Substitutions in an antibody Fv against a DUF2442 domain-containing protein

The target is a DUF2442 domain-containing protein from Acidobacteriota: MIKIIEARALSPYRLYVKFSDGEEGEIDLSALAGQGVFAAWNDPEFFKRVHISSTGRSLEWGNLIDLCADSLYMSLTGQSPQELFPKLAHEGMRA

The starting Fv, with its heavy chain (HC) and light chain (LC) each numbered sequentially: VH: QVQLQQSGPELEKPGASVKISCKASGYTFTDHFINWVKQSHGKSLEWIGLIEPELGVRSYNQKFRGKATLTVDKSSSTAYMDLLSLTSEDSAVYFCARESSKDFSFDYWGSGTPVTVSS VL: DIELTQSPAIMSASPGEKVTMTCSASSSIKSVHWYQQKSGTSPKRWIYDTSKLESGVPGRFSGSGSGNSYSLTISSVEAEDDATYYCQQNTNAYITFGSGTKVEIK

A model of the two together, with the target as the first chain:
């Protein structure tokens, strides 16, 4: 089961993330900024307070917004852990 | 001709889980948020949460955190909602709805999925 | 959470009457959206951005308001207007719906 092990906000509306299998990269959330509920990210102090959930299975901004590890992983790599390695996805590792 | 086709009615026991699907067609799936709404007794509408399908970013009504889990499968243009640890209070009709990117109204709604929880 | 209070909960009207229903927000919001739901069907977008009519909505419907107070008016009701109308806000916070106004046509 893939987990997020590092995350930090970069300016503007970008994140650095690292996963338990060693994959890492940056993701750009600027296309969502200002849209509906994501207008909350227009406050840069709110965006900077992103944190990894206690299980490592999501990024969270307060109780308002979250981004699950699998979706984030697919965005960075273009591949689903379950699709490539179904057994590994159940156990949280990409090979 | 935007359509949101939901999975059929569910009859479940207390403590079970259910997964409701919402298959989108007639538009680019990743261009619009998908929202989920609970309607109890054919009256009140409660917003459950939303998912942005390209990146998988989510927002939940606090009341439904831990109860509902929202996911998408981009390859099939399908949104899913899992309801966990069902009780009789979860008996309702559940809708998916597409959010307009311009005004953030719900411009298209699915047909609804009735969920009945019986003991 | 921004609470939306709709009033009245239920109203009866005869064809040709003017009806107005309200949606009050617990704090100031930018706009509301209105949905019509007939028995046994899904809600339909009816009025969006406070005052814009969805395609196909009769001109007898109008929406107005700002800040904390919004309304939907039917200038001369018809039998087909028998439905429940829900207001909704979607700001940069949680999305909420009003409890609905059921319009019954005599």
């Amino acid at each position: 089961m893939i987990k997020i092990i590092e995350a930090r906000a970069l300016s503007p509306y970008r994140l650095y993330v690292k996963f338990s299998d060693g994959e890492e990269g940056e993701i750009d959330l600027s296309a969502l900024a200002g849209q509906g509920v994501f207008a909350a990210w227009n406050d840069p102090e709110f965006f900077k307070r992103v944190h990894i959930s206690s299980t490592g299975r999501s990024l969270e901004w307060g109780n308002l917004i979250d981004l699950c590890a699998d979706s984030l992983y697919m965005s960075l790599t273009g591949q689903s852990p379950q699709e490539l390695f179904p057994k590994l996805a159940h156990e949280g590792m990409r090979a | 001709q935007v359509q949101l086709q939901q999975s059929g009615p569910e009859l479940e026991k207390p403590g079970a889980s259910v997964k409701i699907s919402c298959k989108a067609s007639g538009y680019t799936f990743t261009d619009h948020f998908i929202n989920w709404v609970k309607q109890s007794h054919g009256k009140s509408l409660e917003w459950i949460g939303l998912i942005e399908p390209e990146l998988g970013v989510r927002s939940y009504n606090q009341k439904f955190r831990g109860k509902a889990t929202l996911t998408v499968d981009k390859s099939s243009s399908t949104a899913y909602m899992d309801l966990l640890s069902l009780t009789s209070e979860d008996s309702a009709v559940y809708f998916c709805a597409r959010e307009s990117s311009k005004d953030f109204s719900f411009d298209y709604w699915g047909s609804g999925t009735p969920v009945t929880v019986s003991s | 959470d921004i609470e939306l209070t709709q009033s009245p909960a239920i109203m009866s009207a005869s064809p040709g009457e003017k009806v107005t229903m309200t949606c009050s927000a617990s704090s100031s919001i930018k706009s509301v959206h209105w949905y019509q739901q007939k028995s046994g069907t899904s809600p339909k977008r009816w009025i969006y951005d406070t005052s814009k009519l969805e395609s196909g909505v009769p001109g007898r419907f109008s929406g107005s308001g700002s800040g904390n107070s919004y309304s939907l008016t039917i200038s001369s009701v018809e039998a087909e207007d028998d439905a429940t109308y829900y207001c909704q806000q979607n700001t940069n916070a949680y999305i909420t719906f009003g409890s609905g106004t059921k319009v019954e046509i005599k």

All structures and outcomes here are computational predictions, not measurements.

Candidate 1. The predicted affinity conferred by LC N90L, T91S and A93S, all in CDR-L3, exceeds that of the starting design. Leucine packs on target G36 and V37, which asparagine only grazed. LC S93 packs on target V37 and hydrogen-bonds to the backbone of V37 and A40, while LC S91 makes no steady contact. A closer fit around V37 may explain the gain, although HC S59 stops packing there. All three carry forward in the incumbent, the best design so far.

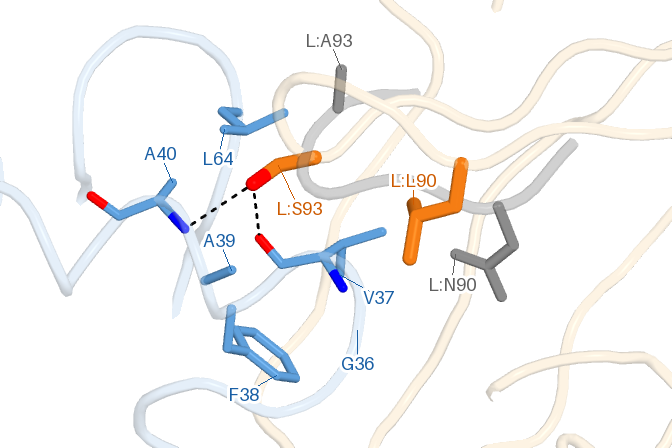
LC A93S and N90L near target G36, V37 and A40, with old side chains gray, new ones orange and target residues blue. Only one of the repeated predictions is pictured each time, with dashes for its possible hydrogen bonds; the description keeps to bonds found in a majority of the models.

Candidate 2. Here HC L55D, HC R58Q and LC L90N lower predicted binding sharply. The model finds no reliable pose, so the new contacts are unknown. In CDR-H2, glutamine cannot keep the salt bridge from HC R58 to target D66, and aspartate brings charge near target L29, L32 and L67. The leucine against target V37 is also gone. Any of these could contribute.

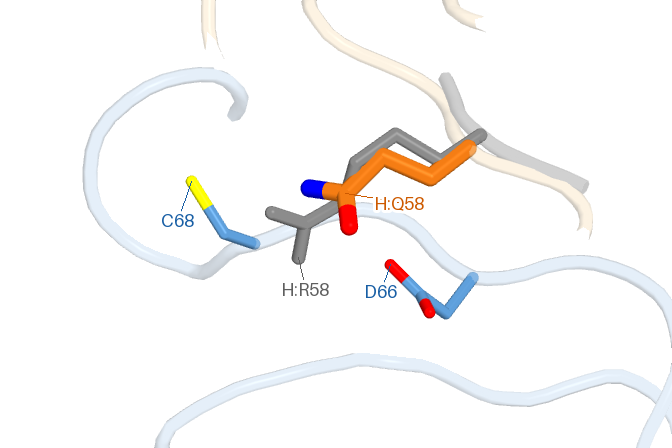
HC R58Q, overlaid on the incumbent's pose, near target D66 and C68.

Candidate 3. HC S59M with LC S93A and I95M leaves the Fv a much weaker predicted binder. In CDR-H2, HC M59 trades a hydrogen bond to the target L64 backbone for packing on V37, F38, L64 and I65. LC A93 loses the serine's hydrogen bonds, LC M95 loses the isoleucine's packing on target V37, and HC F33 loses target Q35. Extra contact at one position does not appear to offset these losses.

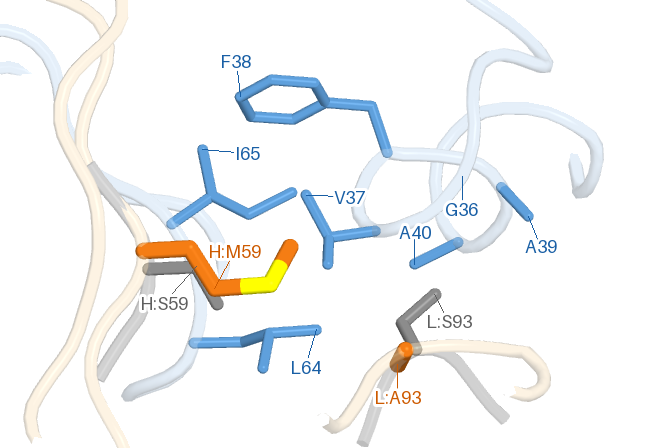
HC S59M and LC S93A near target V37, F38, A40 and L64.

Candidate 4. Carrying HC V57D with LC L90Y and S93W, the Fv is severely impaired in predicted binding, with no dependable pose. HC V57, in CDR-H2, sits against target L32, F38, W41 and L67, a hydrophobic patch where a carboxylate is probably costly to bury. The two new rings may also crowd CDR-L3.

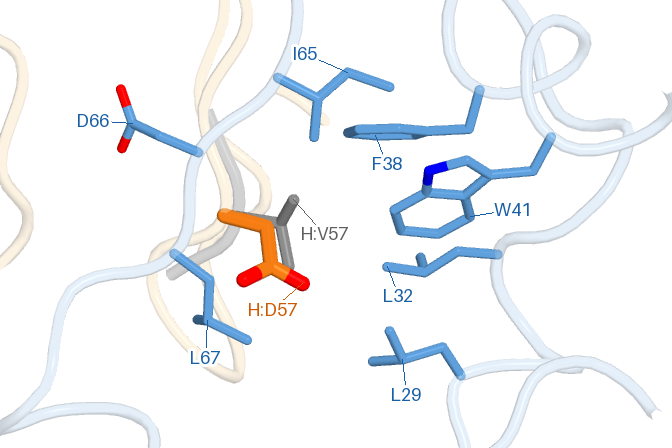
HC V57D, overlaid on the incumbent's pose, near target L32, F38, W41 and L67.

Candidate 5. The modelled affinity conferred by HC F33Y, E52D and F104A trails the incumbent's by a wide margin. In CDR-H1, tyrosine keeps target L32 and F38 but loses Q35. HC D52 still packs on target L32, joined by HC L55. In CDR-H3, alanine gives up the ring's contact with target Q35 and G36. Losing both contacts with Q35 is a plausible cause.

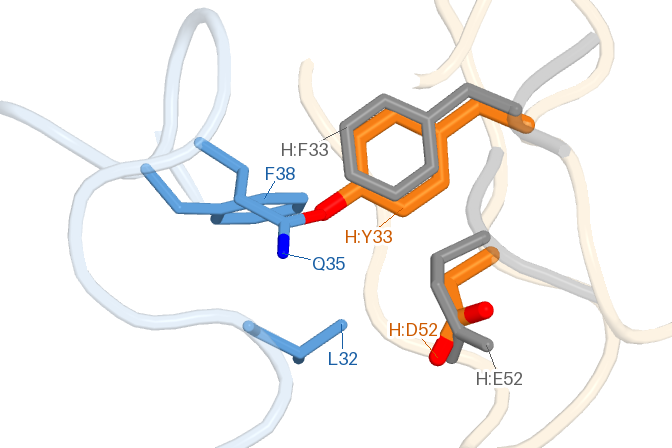
HC F33Y and E52D near target L32, Q35 and F38.

Candidate 6. Here HC V57I alone lowers predicted binding. Isoleucine keeps target F38 and L67 but loses L32 and W41. A side chain just one carbon larger touches less of the patch, which suggests that shape matters here as well as hydrophobicity.

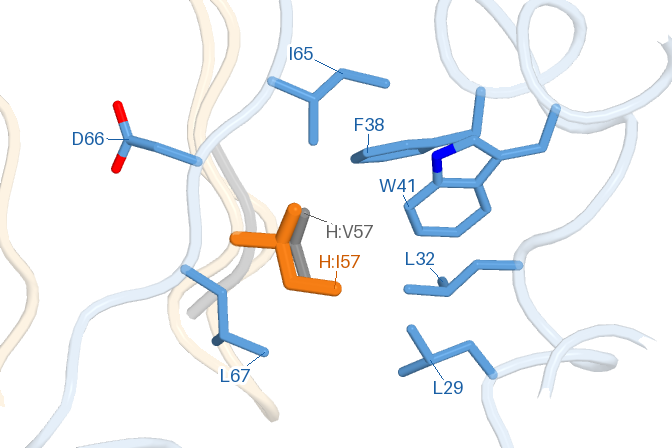
HC V57I near target L32, F38, W41 and L67.

Candidate 7. HC E99L and F104S with LC S93W make the Fv a far weaker binder in the model. Tryptophan spreads over target V37, A39, A40 and L64 but forfeits the serine's hydrogen bonds. Neither new CDR-H3 residue holds a steady contact, and HC F33 loses target Q35, though HC S59 regains V37. As in candidate 5, the loop at target Q35 and G36 loses its partners, which may outweigh the added packing.

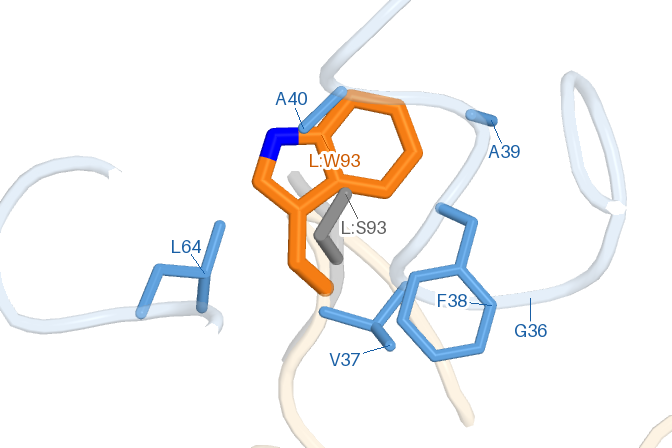
LC S93W near target V37, A39, A40 and L64.

Candidate 8. With HC V57H, HC F104H and LC I95W, the Fv is greatly impaired in predicted binding and has no trustworthy pose. Polar histidines replace two nonpolar contact residues, and a bulky ring replaces the isoleucine against target V37. Polarity and crowding are both possible causes.

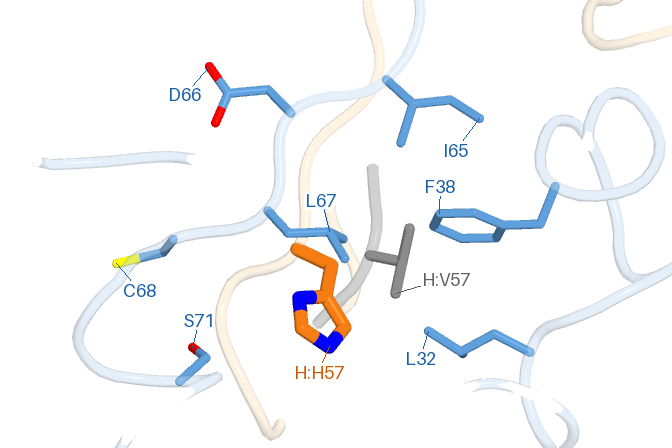
HC V57H near target L32, F38 and L67.

Candidate 9. The predicted affinity conferred by HC L50M, in CDR-H2, falls below the incumbent's. Methionine packs on target V37 and F38 just as leucine does, and HC S59 gains contact with V37. The contacts do not explain the decline.

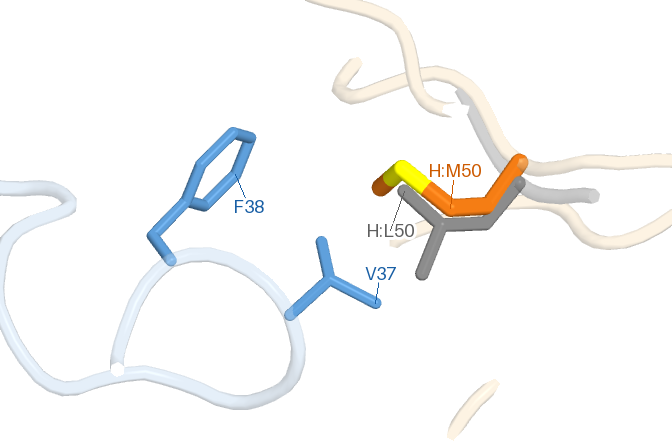
HC L50M near target V37 and F38.

Candidate 10. Here HC R58W, HC F104H and LC L90M cut predicted binding steeply, and the pose is uncertain. Tryptophan has no charge to pair with target D66, while the other two substitutions alter residues that pack on target G36. Their separate effects are unknown.

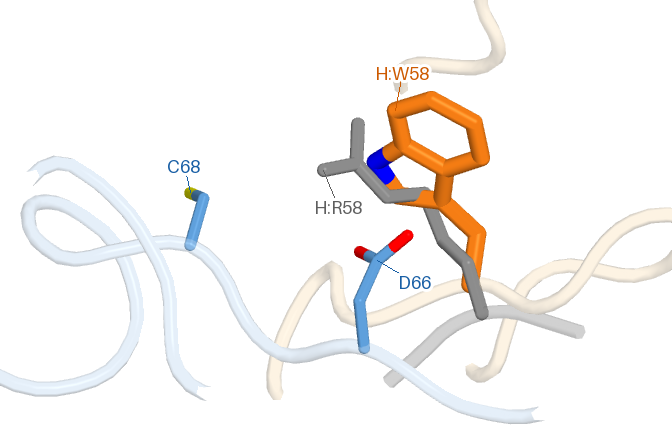
HC R58W, overlaid on the incumbent's pose, near target D66 and C68.

Candidate 11. HC R58K and F104V with LC Y94W leave a much weaker predicted binder, again without a reliable pose. Lysine keeps the positive charge but lacks arginine's reach and forked tip for engaging target D66. Valine also removes the ring against target Q35 and G36, and tryptophan enlarges a CDR-L3 residue that only brushes V37, so lysine cannot be singled out.

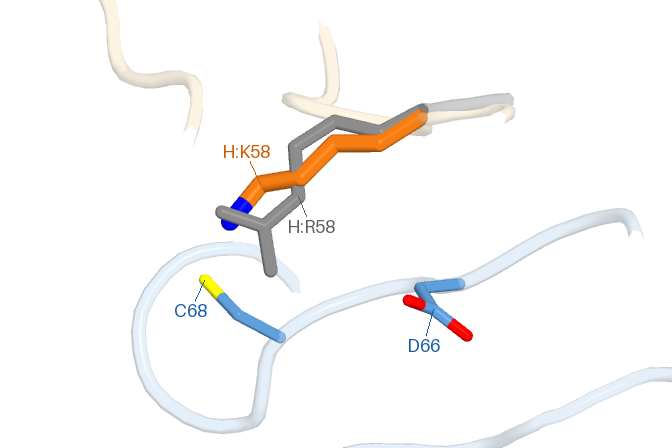
HC R58K near target D66 and C68.

Candidate 12. Carrying HC S59A, the Fv is greatly improved in predicted binding. Alanine gives up the hydrogen bond to the target L64 backbone and packs on V37, while framework residue HC R65 gains a salt bridge to target E60. A small nonpolar side chain may let this region settle more closely against the target, which would also fit the poor result with methionine in candidate 3. This candidate becomes the incumbent.

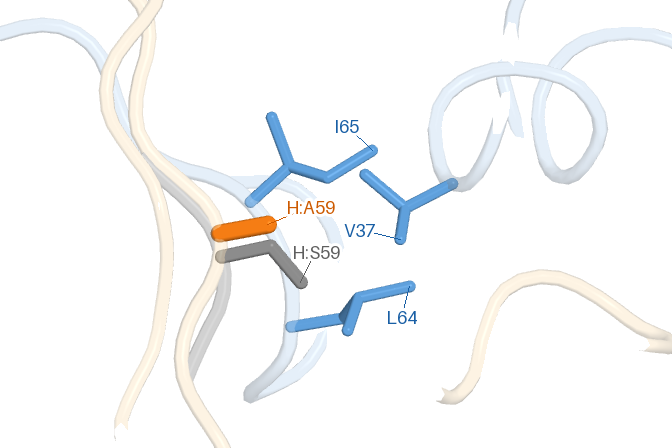
HC S59A near target V37, L64 and I65.

Candidate 13. The computed affinity conferred by HC L55Y with LC S93R and Y94E trails that of the new incumbent. Tyrosine packs on target L29 and L32, which leucine only skimmed. LC S93, now just packing on target A40, gives way to an arginine that contacts F46 instead. LC position 94 has no steady contact before or after. These changes offer no clear reason for the loss.

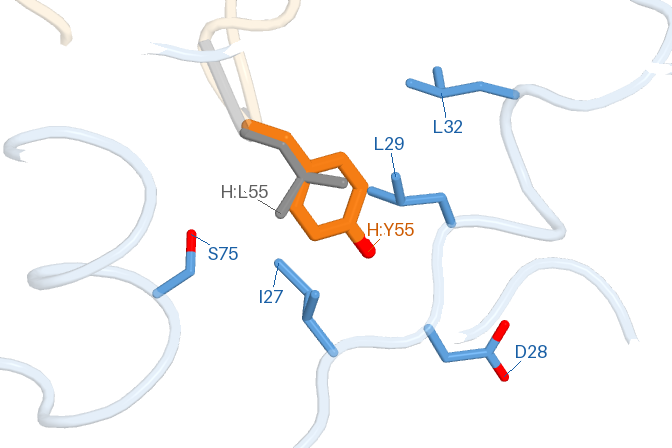
HC L55Y near target L29 and L32.

Candidate 14. Here HC L50F, HC F104I and LC Y94W reduce predicted binding heavily, and no convincing pose emerges. Phenylalanine may be too large for the leucine's place against target V37 and F38, and isoleucine cannot offer a flat ring to Q35 and G36.

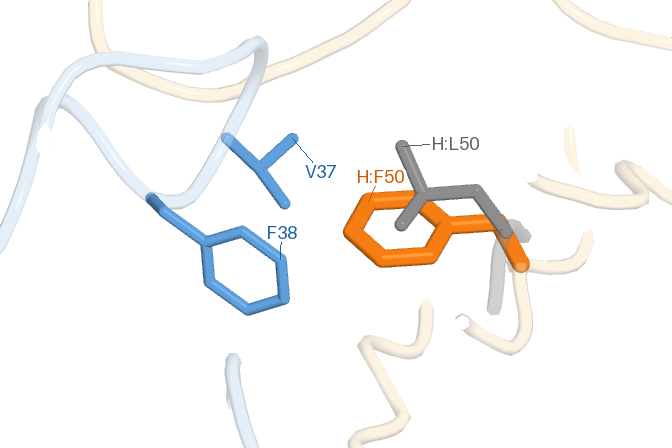
HC L50F near target V37 and F38.

Candidate 15. HC L55T and E99D with LC I95V leave the Fv a weaker binder by prediction. All three side chains shrink. Threonine remains at the fringe, aspartate loses a faint contact with target G36, and valine only grazes V37, where isoleucine packed. HC R58 also loses its packing on target D66. The interface seems to loosen in several places.

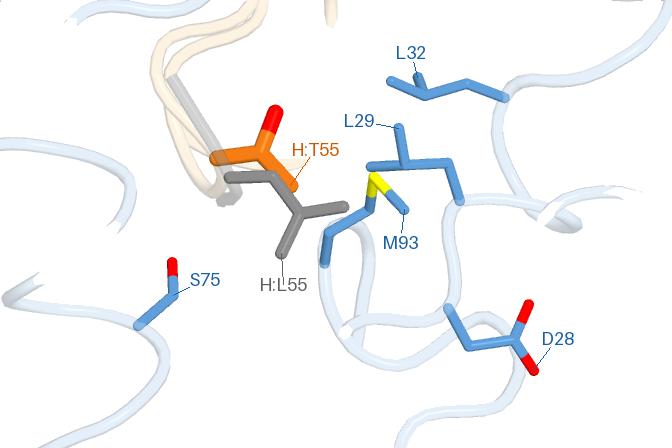
HC L55T near target L29, L32 and S75.

Candidate 16. Carrying HC F104Y, the Fv is essentially unchanged in predicted binding. The ring still packs on target Q35 and G36, and tyrosine adds a hydrogen bond to Q35. That bond may only repay the cost of taking polar groups out of water. The incumbent keeps its phenylalanine.

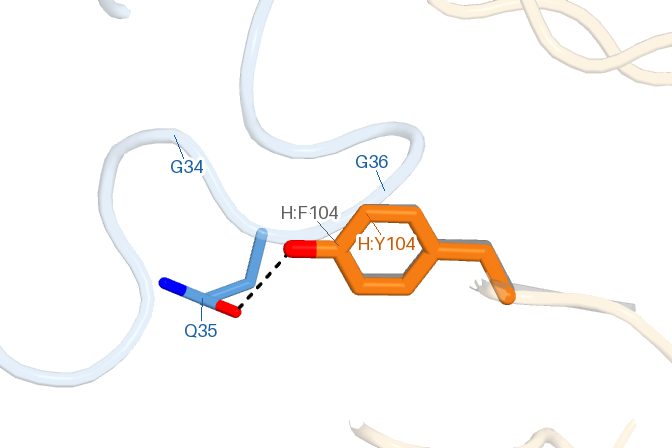
HC F104Y near target G34, Q35 and G36.

Candidate 17. The predicted affinity conferred by HC F33Y, G56S and E99D is lower than the incumbent's. As in candidate 5, tyrosine holds target L32 and F38 but loses Q35. In CDR-H2, serine only brushes target D66, L67 and S71, as glycine did, and HC D99 again loses touch with target G36. Reduced contact with that loop may be responsible.

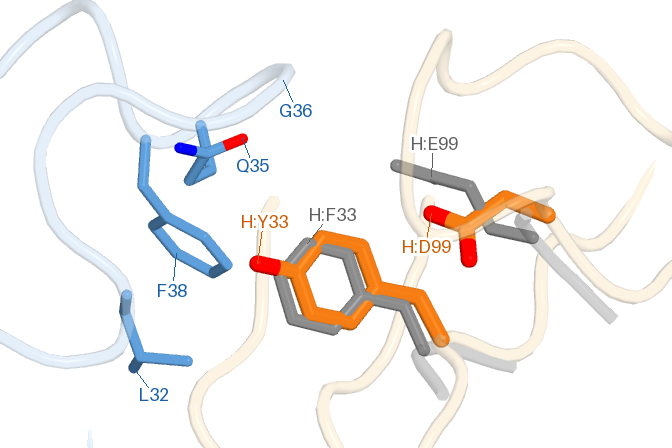
HC F33Y and E99D near target L32, Q35, G36 and F38.

The best design overall is candidate 12, which combines LC N90L, T91S and A93S with HC S59A and is predicted to bind far better than the start: VH: QVQLQQSGPELEKPGASVKISCKASGYTFTDHFINWVKQSHGKSLEWIGLIEPELGVRAYNQKFRGKATLTVDKSSSTAYMDLLSLTSEDSAVYFCARESSKDFSFDYWGSGTPVTVSS VL: DIELTQSPAIMSASPGEKVTMTCSASSSIKSVHWYQQKSGTSPKRWIYDTSKLESGVPGRFSGSGSGNSYSLTISSVEAEDDATYYCQQLSNSYITFGSGTKVEIK

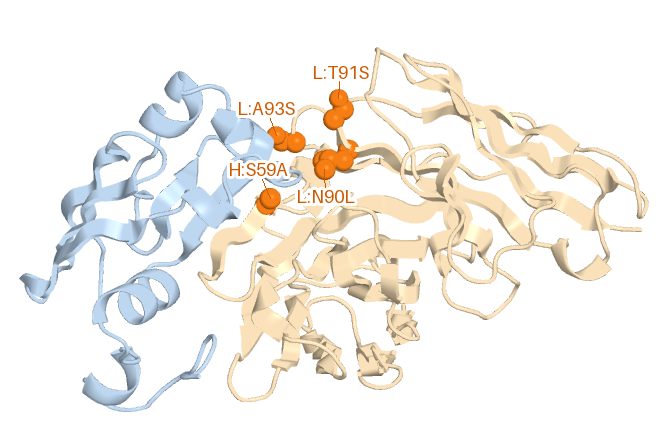
The final complex, with the target pale blue, the binder pale orange and the side chains that differ from the start as orange spheres.

The predictions favor closely fitted nonpolar side chains around target L32, V37, F38 and L67. V37 is surrounded by HC W47, L50 and A59 and LC L90 and I95, while HC F33 and V57 both cover L32 and F38. Single substitutions support alanine over serine at HC 59, valine over isoleucine at HC 57 and leucine over methionine at HC 50. At HC 104, phenylalanine and tyrosine serve about equally against target Q35 and G36.

Along the target's strands, the favored design pairs HC R58 with D66 and HC R65 with E60 and D66, supported by backbone hydrogen bonds from HC R58 to D66 and HC Y60 to L64. A small serine at LC 93 rests on target A40.

The predictions discourage removing the ring at HC 104, replacing HC R58, putting polar residues at HC 57, and adding bulk around target V37, although that evidence comes from combined substitutions. An extra contact or hydrogen bond does not by itself raise predicted affinity.